The target is the flagellar protein FliT from Methylotenera, or possibly one domain of it. The binding site is a mostly helical surface that mixes hydrophobic and charged side chains, and the binder is a helical miniprotein of 74 residues.

Target sequence: MLKKTFEDEMLERIIEASLIYMCACPAQVAKELLDMRQLYEYQQNCLNDSPLNAKVHELIAETVAINHARMEATLDEILTLENWDRETLTMPEGLRKLRDKIIEES

Starting binder sequence: NMFMINLMKEVIQEIKELIEKGDFDDEKFESILNRLLEEGAHEAVAILKITIEIAKEDAKRAIRILEEMYEVLN

Here is the predicted structure of the unmutated complex.
Amino acid sequence: MLKKTFEDEMLERIIEASLIYMCACPAQVAKELLDMRQLYEYQQNCLNDSPLNAKVHELIAETVAINHARMEATLDEILTLENWDRETLTMPEGLRKLRDKIIEES
Amino acid sequence: NMFMINLMKEVIQEIKELIEKGDFDDEKFESILNRLLEEGAHEAVAILKITIEIAKEDAKRAIRILEEMYEVLN
Repeated sequence: MLKKTFEDEMLERIIEASLIYMCACPAQVAKELLDMRQLYEYQQNCLNDSPLNAKVHELIAETVAINHARMEATLDEILTLENWDRETLTMPEGLRKLRDKIIEES
Repeated sequence: NMFMINLMKEVIQEIKELIEKGDFDDEKFESILNRLLEEGAHEAVAILKITIEIAKEDAKRAIRILEEMYEVLN
């Protein structure tokens, strides 16, 4: 059973906010988490449908579960470092940082 | 820098138009994104690539995100 600190809907909201305020890192990490969840589910479906190669599917699922927990901790720390509003899953100061970044890159 | 803001707005609109037409030609997207790469806007390119990937599975969602990006730059 894959443990989720961030529900899928929370990850989707984080991705959208990150894209809108043009901060790639939280979107990249949240997207990776969703991909890990899909990989985990695929391995579980393979195990349910056939015992063939069960050890391979179990190994991948176990590895994904470990890596997923670490990546969720990383996302949590990113949201703290970037001062996200945890109740709304938004970047209230992201707009100003976006404009400053665009000006600086010119 | 109004040049960079205007360039980003133009790129957003061009990508949105391709998605609205269902025209998912990777060479067209790369050509549009290269205009940002030439100006060193690597993070903007990364953001737009993720948005294009979303569009391949949910075009309306990606269009909404692009419209909100555009409004943020106003």

All structures and binding changes here are computed, reflecting how a prediction rates each variant's interface, and none is measured. Each design makes replacements in the incumbent, the best binder so far, and is compared with it.

What happens when lysine 49, in the binder's third helix, is changed to glutamate?

Result: The design ranks about the same, and the incumbent stays. Neither side chain makes steady contact with the target, which probably explains why reversing the charge matters so little.

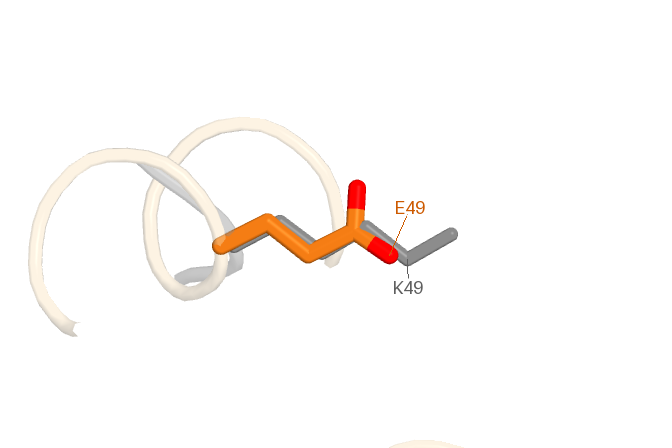
Lysine 49 to glutamate, with old side chains gray, new ones orange and target residues blue in these close-ups, though none is near enough to draw here. These views use one predicted model apiece and draw its polar contacts as dashes; the text goes by what most predictions agree on, which may be fewer bonds.

How does the same kind of reversal, arginine 61 to glutamate, fare in the fourth helix?

Result: The modelled interaction gets weaker. Arg61 forms salt bridges with the target's Glu12 and Glu16 and rests against the latter. Glutamate gives these up and puts a negative charge near Glu16, so repulsion likely replaces attraction.

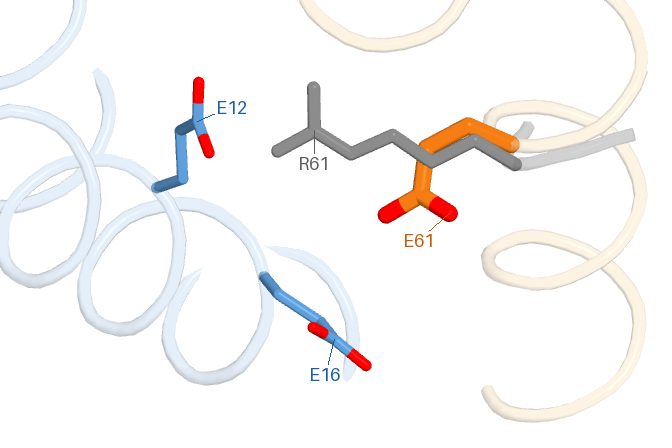
Arginine 61 to glutamate, with target Glu12 and Glu16.

What does changing isoleucine 65 to methionine, one turn along that helix, do?

Result: The design ranks far worse. Ile65 lies against the target's Glu16 and Leu19, whereas the methionine variant has no reliably predicted placement. A longer, unbranched side chain may fit poorly here, but there are no new contacts to confirm this.

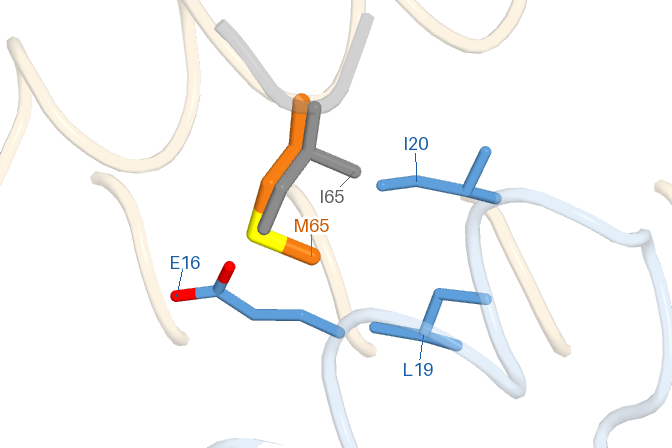
Isoleucine 65 to methionine, with target Glu16, Leu19 and Ile20.

What is the effect of isoleucine 47 to valine in the third helix?

Result: This replacement is predicted to boost binding, and the design becomes the incumbent. Both side chains touch the target's Leu19, Met22, Cys23 and Ala24, so the contacts alone do not explain the gain. Valine is one carbon smaller and may sit more comfortably against them.

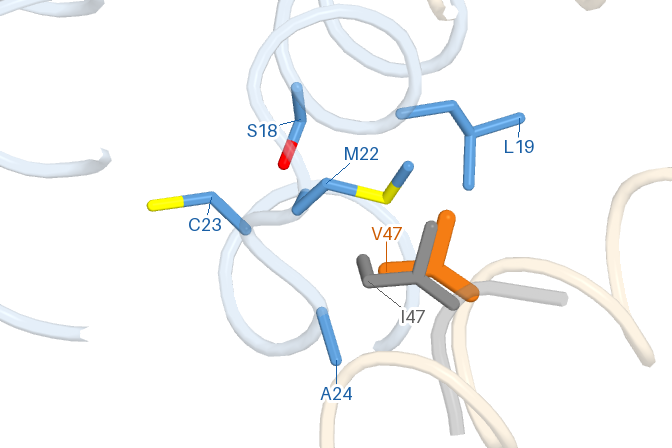
Isoleucine 47 to valine, with target Leu19, Met22, Cys23 and Ala24.

What if glutamate 43 to aspartate, isoleucine 50 to valine and isoleucine 65 to valine are combined?

Result: The design is expected to be a much weaker binder. The shorter Asp43 keeps the salt bridge to the target's Lys101 but loses both packing and a backbone hydrogen bond with its Ala24. Both new valines still touch target Leu19, and Val65 still meets target Glu16. Lost reach at position 43 is a plausible cause, though no single replacement can be blamed.

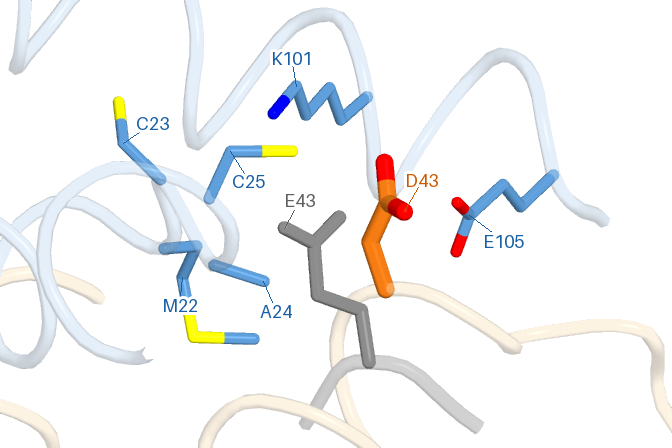
Glutamate 43 to aspartate, with target Ala24 and Lys101 among the residues drawn.

How does alanine 44 to methionine, in the third helix, compare?

Result: Predicted binding is essentially unchanged, so the valine 47 design remains the incumbent. Ala44 has no steady partner, while methionine reaches the target's Met22. The binder's Val72 and Leu73 also gain contact with Met22 as its Met8 and Met69 lose it, suggesting a reshuffle with no net benefit.

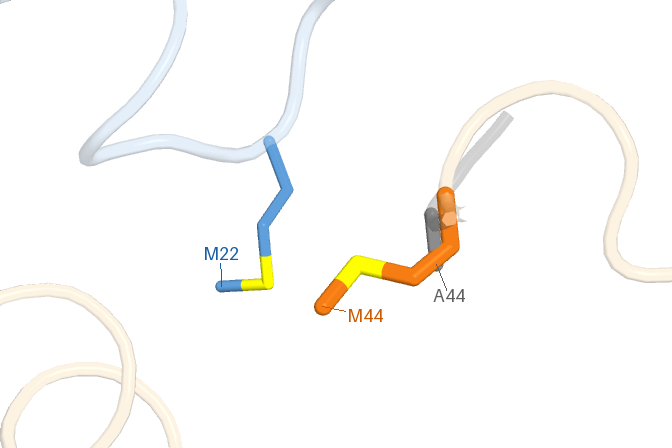
Alanine 44 to methionine, with target Met22.

What follows from glutamate 43 to tyrosine, arginine 61 to lysine and glutamate 68 to methionine together?

Result: The ranking is far worse, and the complex cannot be modelled with confidence. In the incumbent, Glu43 engages the target's Ala24 and Lys101, Arg61 pairs with its Glu12 and Glu16, and Glu68 leans on its Ile20. Tyrosine cannot make a salt bridge and lysine offers fewer hydrogen bonds than arginine, but the individual effects cannot be separated.

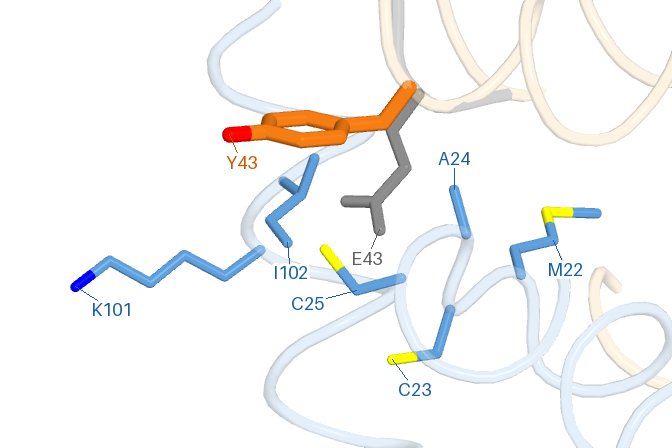
Glutamate 43 to tyrosine, with target Met22, Cys23, Ala24 and Lys101.

How does a design with asparagine 1 to serine, glutamate 10 to glutamine and valine 47 to alanine perform?

Result: The modelled interaction gets stronger, and all three replacements pass into the new incumbent. At the binder's tip, Ser1 hydrogen bonds to the target's Ser106, which Asn1 only rested against. Position 10, in the first helix, has no steady contact either way.

Of valine's four target partners, Ala47 keeps only Met22. The binder's Ala44 and Leu48 now meet Met22 in place of its Met8 and Met69, and Glu43 gains target Cys23. A smaller residue may let the third helix settle against this loop, although the credit belongs to the set.

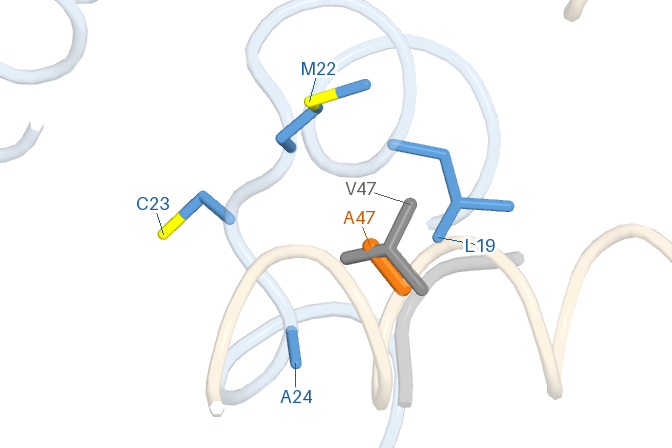
Valine 47 to alanine, with target Leu19, Met22, Cys23 and Ala24.

What does methionine 8 to lysine do in the first helix?

Result: It is predicted to diminish binding. Met8 lies against the target's Ile102, while lysine touches its Met22 instead. The binder also loses the contact of Ile5 with target Ile102 and the salt bridge of Glu43 with target Lys101. A positive charge seems ill suited to this hydrophobic patch.

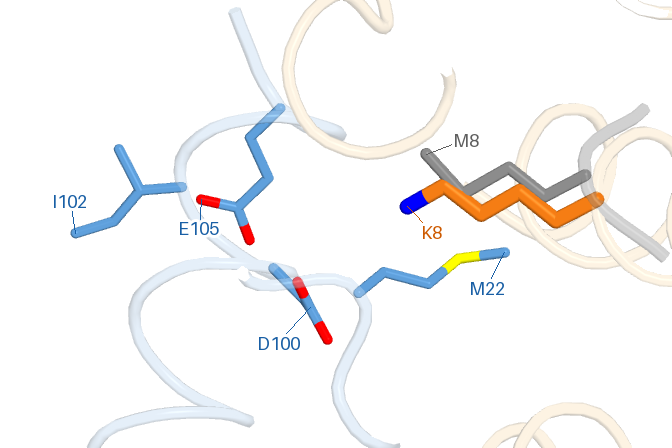
Methionine 8 to lysine, with target Met22 and Ile102 among the residues drawn.

What about glutamate 39 to arginine, methionine 69 to arginine and leucine 73 to isoleucine?

Result: This design ranks far worse, with no dependable model of the complex. Glu39, in the second helix, only grazes the target's Glu105. In the fourth helix, Met69 covers target Leu19 and Ile20, and Leu73 meets target Leu98. Putting a charge on the hydrophobic surface beneath position 69 is a likely problem, but it is not tested alone.

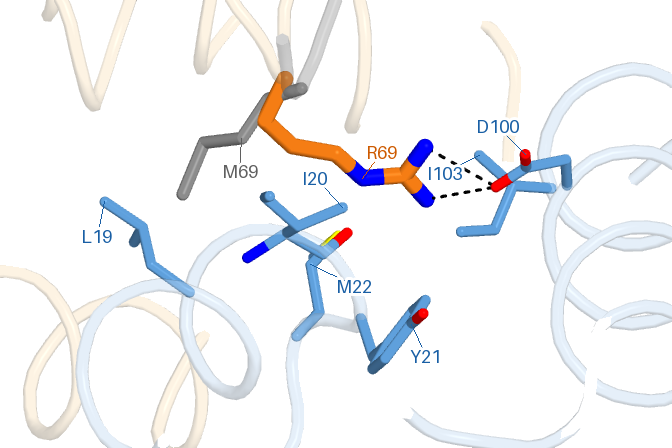
Methionine 69 to arginine, with target Leu19, Ile20, Tyr21 and Met22.

How do leucine 48 to phenylalanine, arginine 64 to tyrosine and glutamate 68 to tyrosine fare together?

Result: A weaker binder is expected. Phe48 and Tyr68 keep their predecessors' contacts with the target's Met22 and Ile20, respectively. Tyr64 only brushes target Glu16, where arginine formed a salt bridge. That loss could contribute, as could the bulk of the three rings.

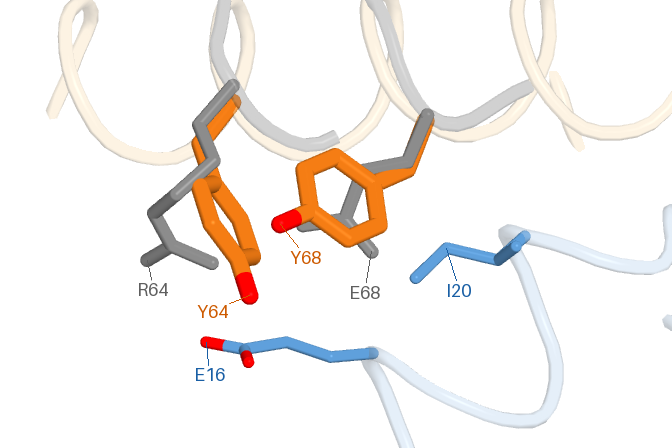
Glutamate 68 to tyrosine and arginine 64 to tyrosine, with target Glu16 and Ile20.

What comes of threonine 51 to valine in the third helix?

Result: The ranking holds about level, and the incumbent is kept. Swapping a hydroxyl for a methyl turns a faint touch on the target's Leu19 into hydrophobic packing. Meanwhile target Met22 trades the binder's Leu48 for its Met8 and Met69, so gains and losses may cancel.

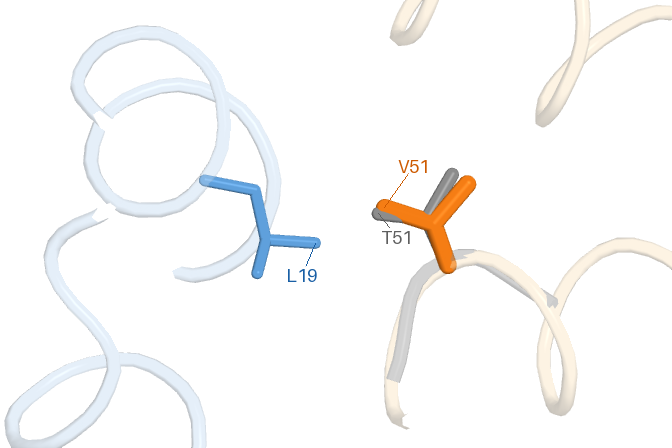
Threonine 51 to valine, with target Leu19.

What happens with leucine 48 to serine, in the same helix?

Result: The modelled interaction weakens. Leucine rests on the target's Met22, but the small, polar serine finds no steady partner, and the binder's Ala44 loses Met22 too. The likely cost is less hydrophobic cover for that methionine.

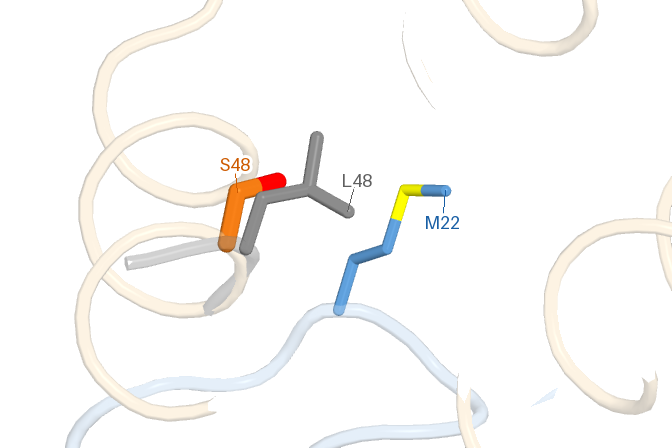
Leucine 48 to serine, with target Met22.

How does the combination of serine 1 to isoleucine, alanine 41 to serine and alanine 47 to valine compare?

Result: It ranks worse. Ile1 exchanges the hydrogen bond to the target's Ser106 for contact with its Ile103, while loop position 41 still only skims target Glu105. Val47 regains target Leu19, Cys23 and Ala24, but the binder's Glu43 loses Cys23, and its Ala44 and Leu48 lose Met22. This fits the idea that bulk at 47 holds its neighbours away, though the change at position 1 may also count.

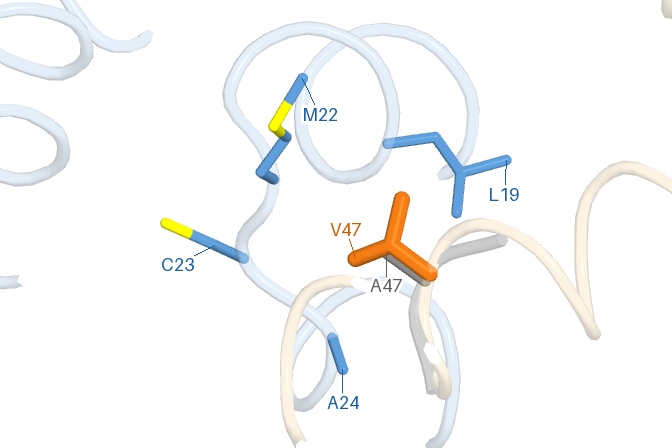
Alanine 47 to valine, with target Leu19, Met22, Cys23 and Ala24.

What is the effect of glutamate 57 to lysine in the third helix?

Result: Predicted binding hardly moves, and the replacement is not kept. Glutamate has no steady partner and lysine only just reaches the target's Gln38, so this position seems too peripheral for its charge to matter.

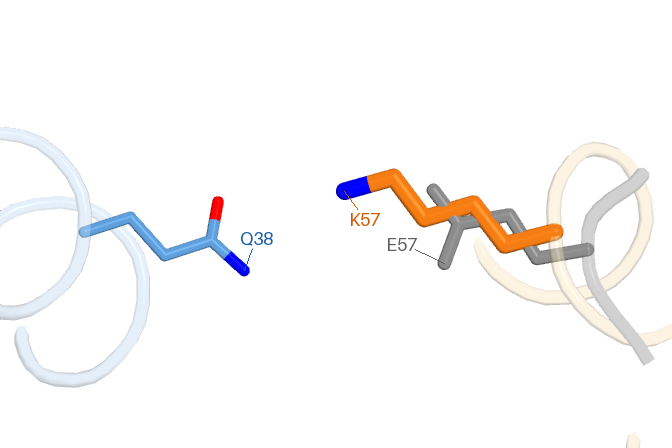
Glutamate 57 to lysine, with target Gln38.

And what of glutamate 68 to arginine in the fourth helix?

Result: The design ranks about level with the incumbent, which stays. Both residues lie against the target's Ile20, probably through their hydrocarbon stems. The binder's Arg64 loses its salt bridge to target Glu16, while Arg61 gains a hydrogen bond to the backbone of target Glu12. The Arg64 bridge thus appears dispensable in this setting.

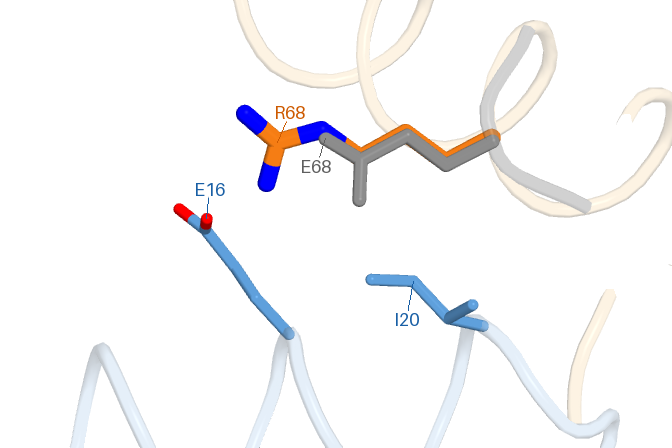
Glutamate 68 to arginine, with target Glu16 and Ile20.

What does alanine 47 to serine do?

Result: The modelled interaction is about as strong as before, and alanine is retained. Serine keeps the contact with the target's Met22, although the binder's Ala44 and Leu48 lose theirs. Small size may matter more here than a purely hydrophobic side chain.

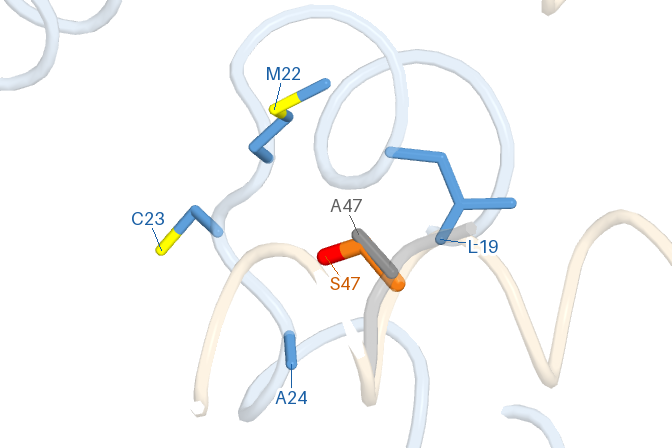
Alanine 47 to serine, with target Leu19, Met22, Cys23 and Ala24.

How does glutamate 43 to lysine fare in the third helix?

Result: The replacement is predicted to diminish binding. Glu43 packs against the target's Cys23 and Ala24, hydrogen bonds to the Ala24 backbone and pairs with its Lys101. Lysine does none of this, only grazing target Met22 and Lys101. This position appears to need an acidic group.

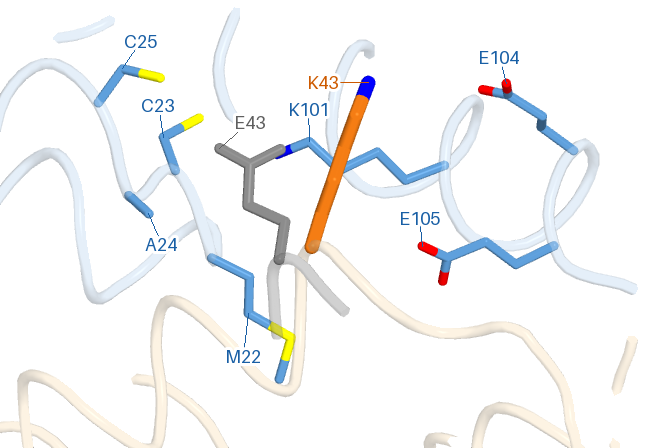
Glutamate 43 to lysine, with target Met22, Cys23, Ala24 and Lys101.

What happens with isoleucine 12 to valine, alanine 46 to leucine and alanine 47 to glycine?

Result: The design ranks worse. In the first helix, Val12 scarcely reaches the target's Met22, which isoleucine pressed against. Leu46 makes firmer contact with target Ala24 than alanine did, but Gly47 gives up Met22 and only brushes target Leu19 and Ala24. Thinner packing around Met22 and glycine's tendency to loosen helices are both possible causes.

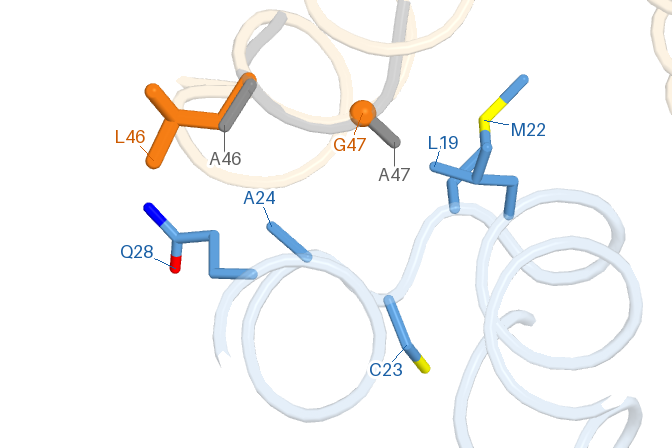
Alanine 47 to glycine and alanine 46 to leucine, with target Leu19, Met22, Ala24 and Gln28.

The best design overall carries asparagine 1 to serine, glutamate 10 to glutamine and isoleucine 47 to alanine, the last reached by way of valine. It ranks far better than the start, and its interface is predicted with confidence.

Final binder sequence: SMFMINLMKQVIQEIKELIEKGDFDDEKFESILNRLLEEGAHEAVAALKITIEIAKEDAKRAIRILEEMYEVLN

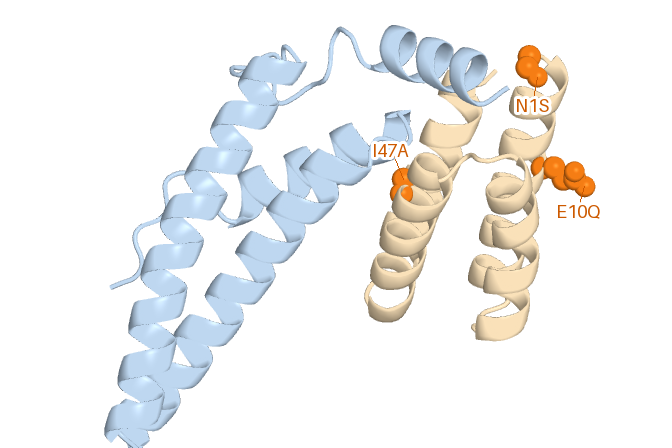
The final complex, with the target pale blue, the binder pale orange and side chains that differ from the start as orange spheres.

The predictions favor a hydrophobic centre flanked by matched charges. On the binder, Ile65 and Met69 cover the target's Leu19 region, Leu48 and Ile12 meet its Met22, and Met8 helps cover its Ile102. Position 47 does best small, as alanine or serine, and Ser1 offers a hydrogen bond whose separate value is untested. Arginine at 61 suits the target's Glu12 and Glu16, while glutamate at 43 reaches both its Ala24 backbone and Lys101.

The predictions disfavor reversing the charge at binder position 43 or 61, lysine at 8, serine at 48 and, most sharply among single replacements, methionine at 65. Arginine at 69 and glycine at 47 are suspect, though seen only in combinations. Positions 49, 57 and 68 tolerate either charge, and extra hydrophobic contact at 44 or 51 brings no predicted gain.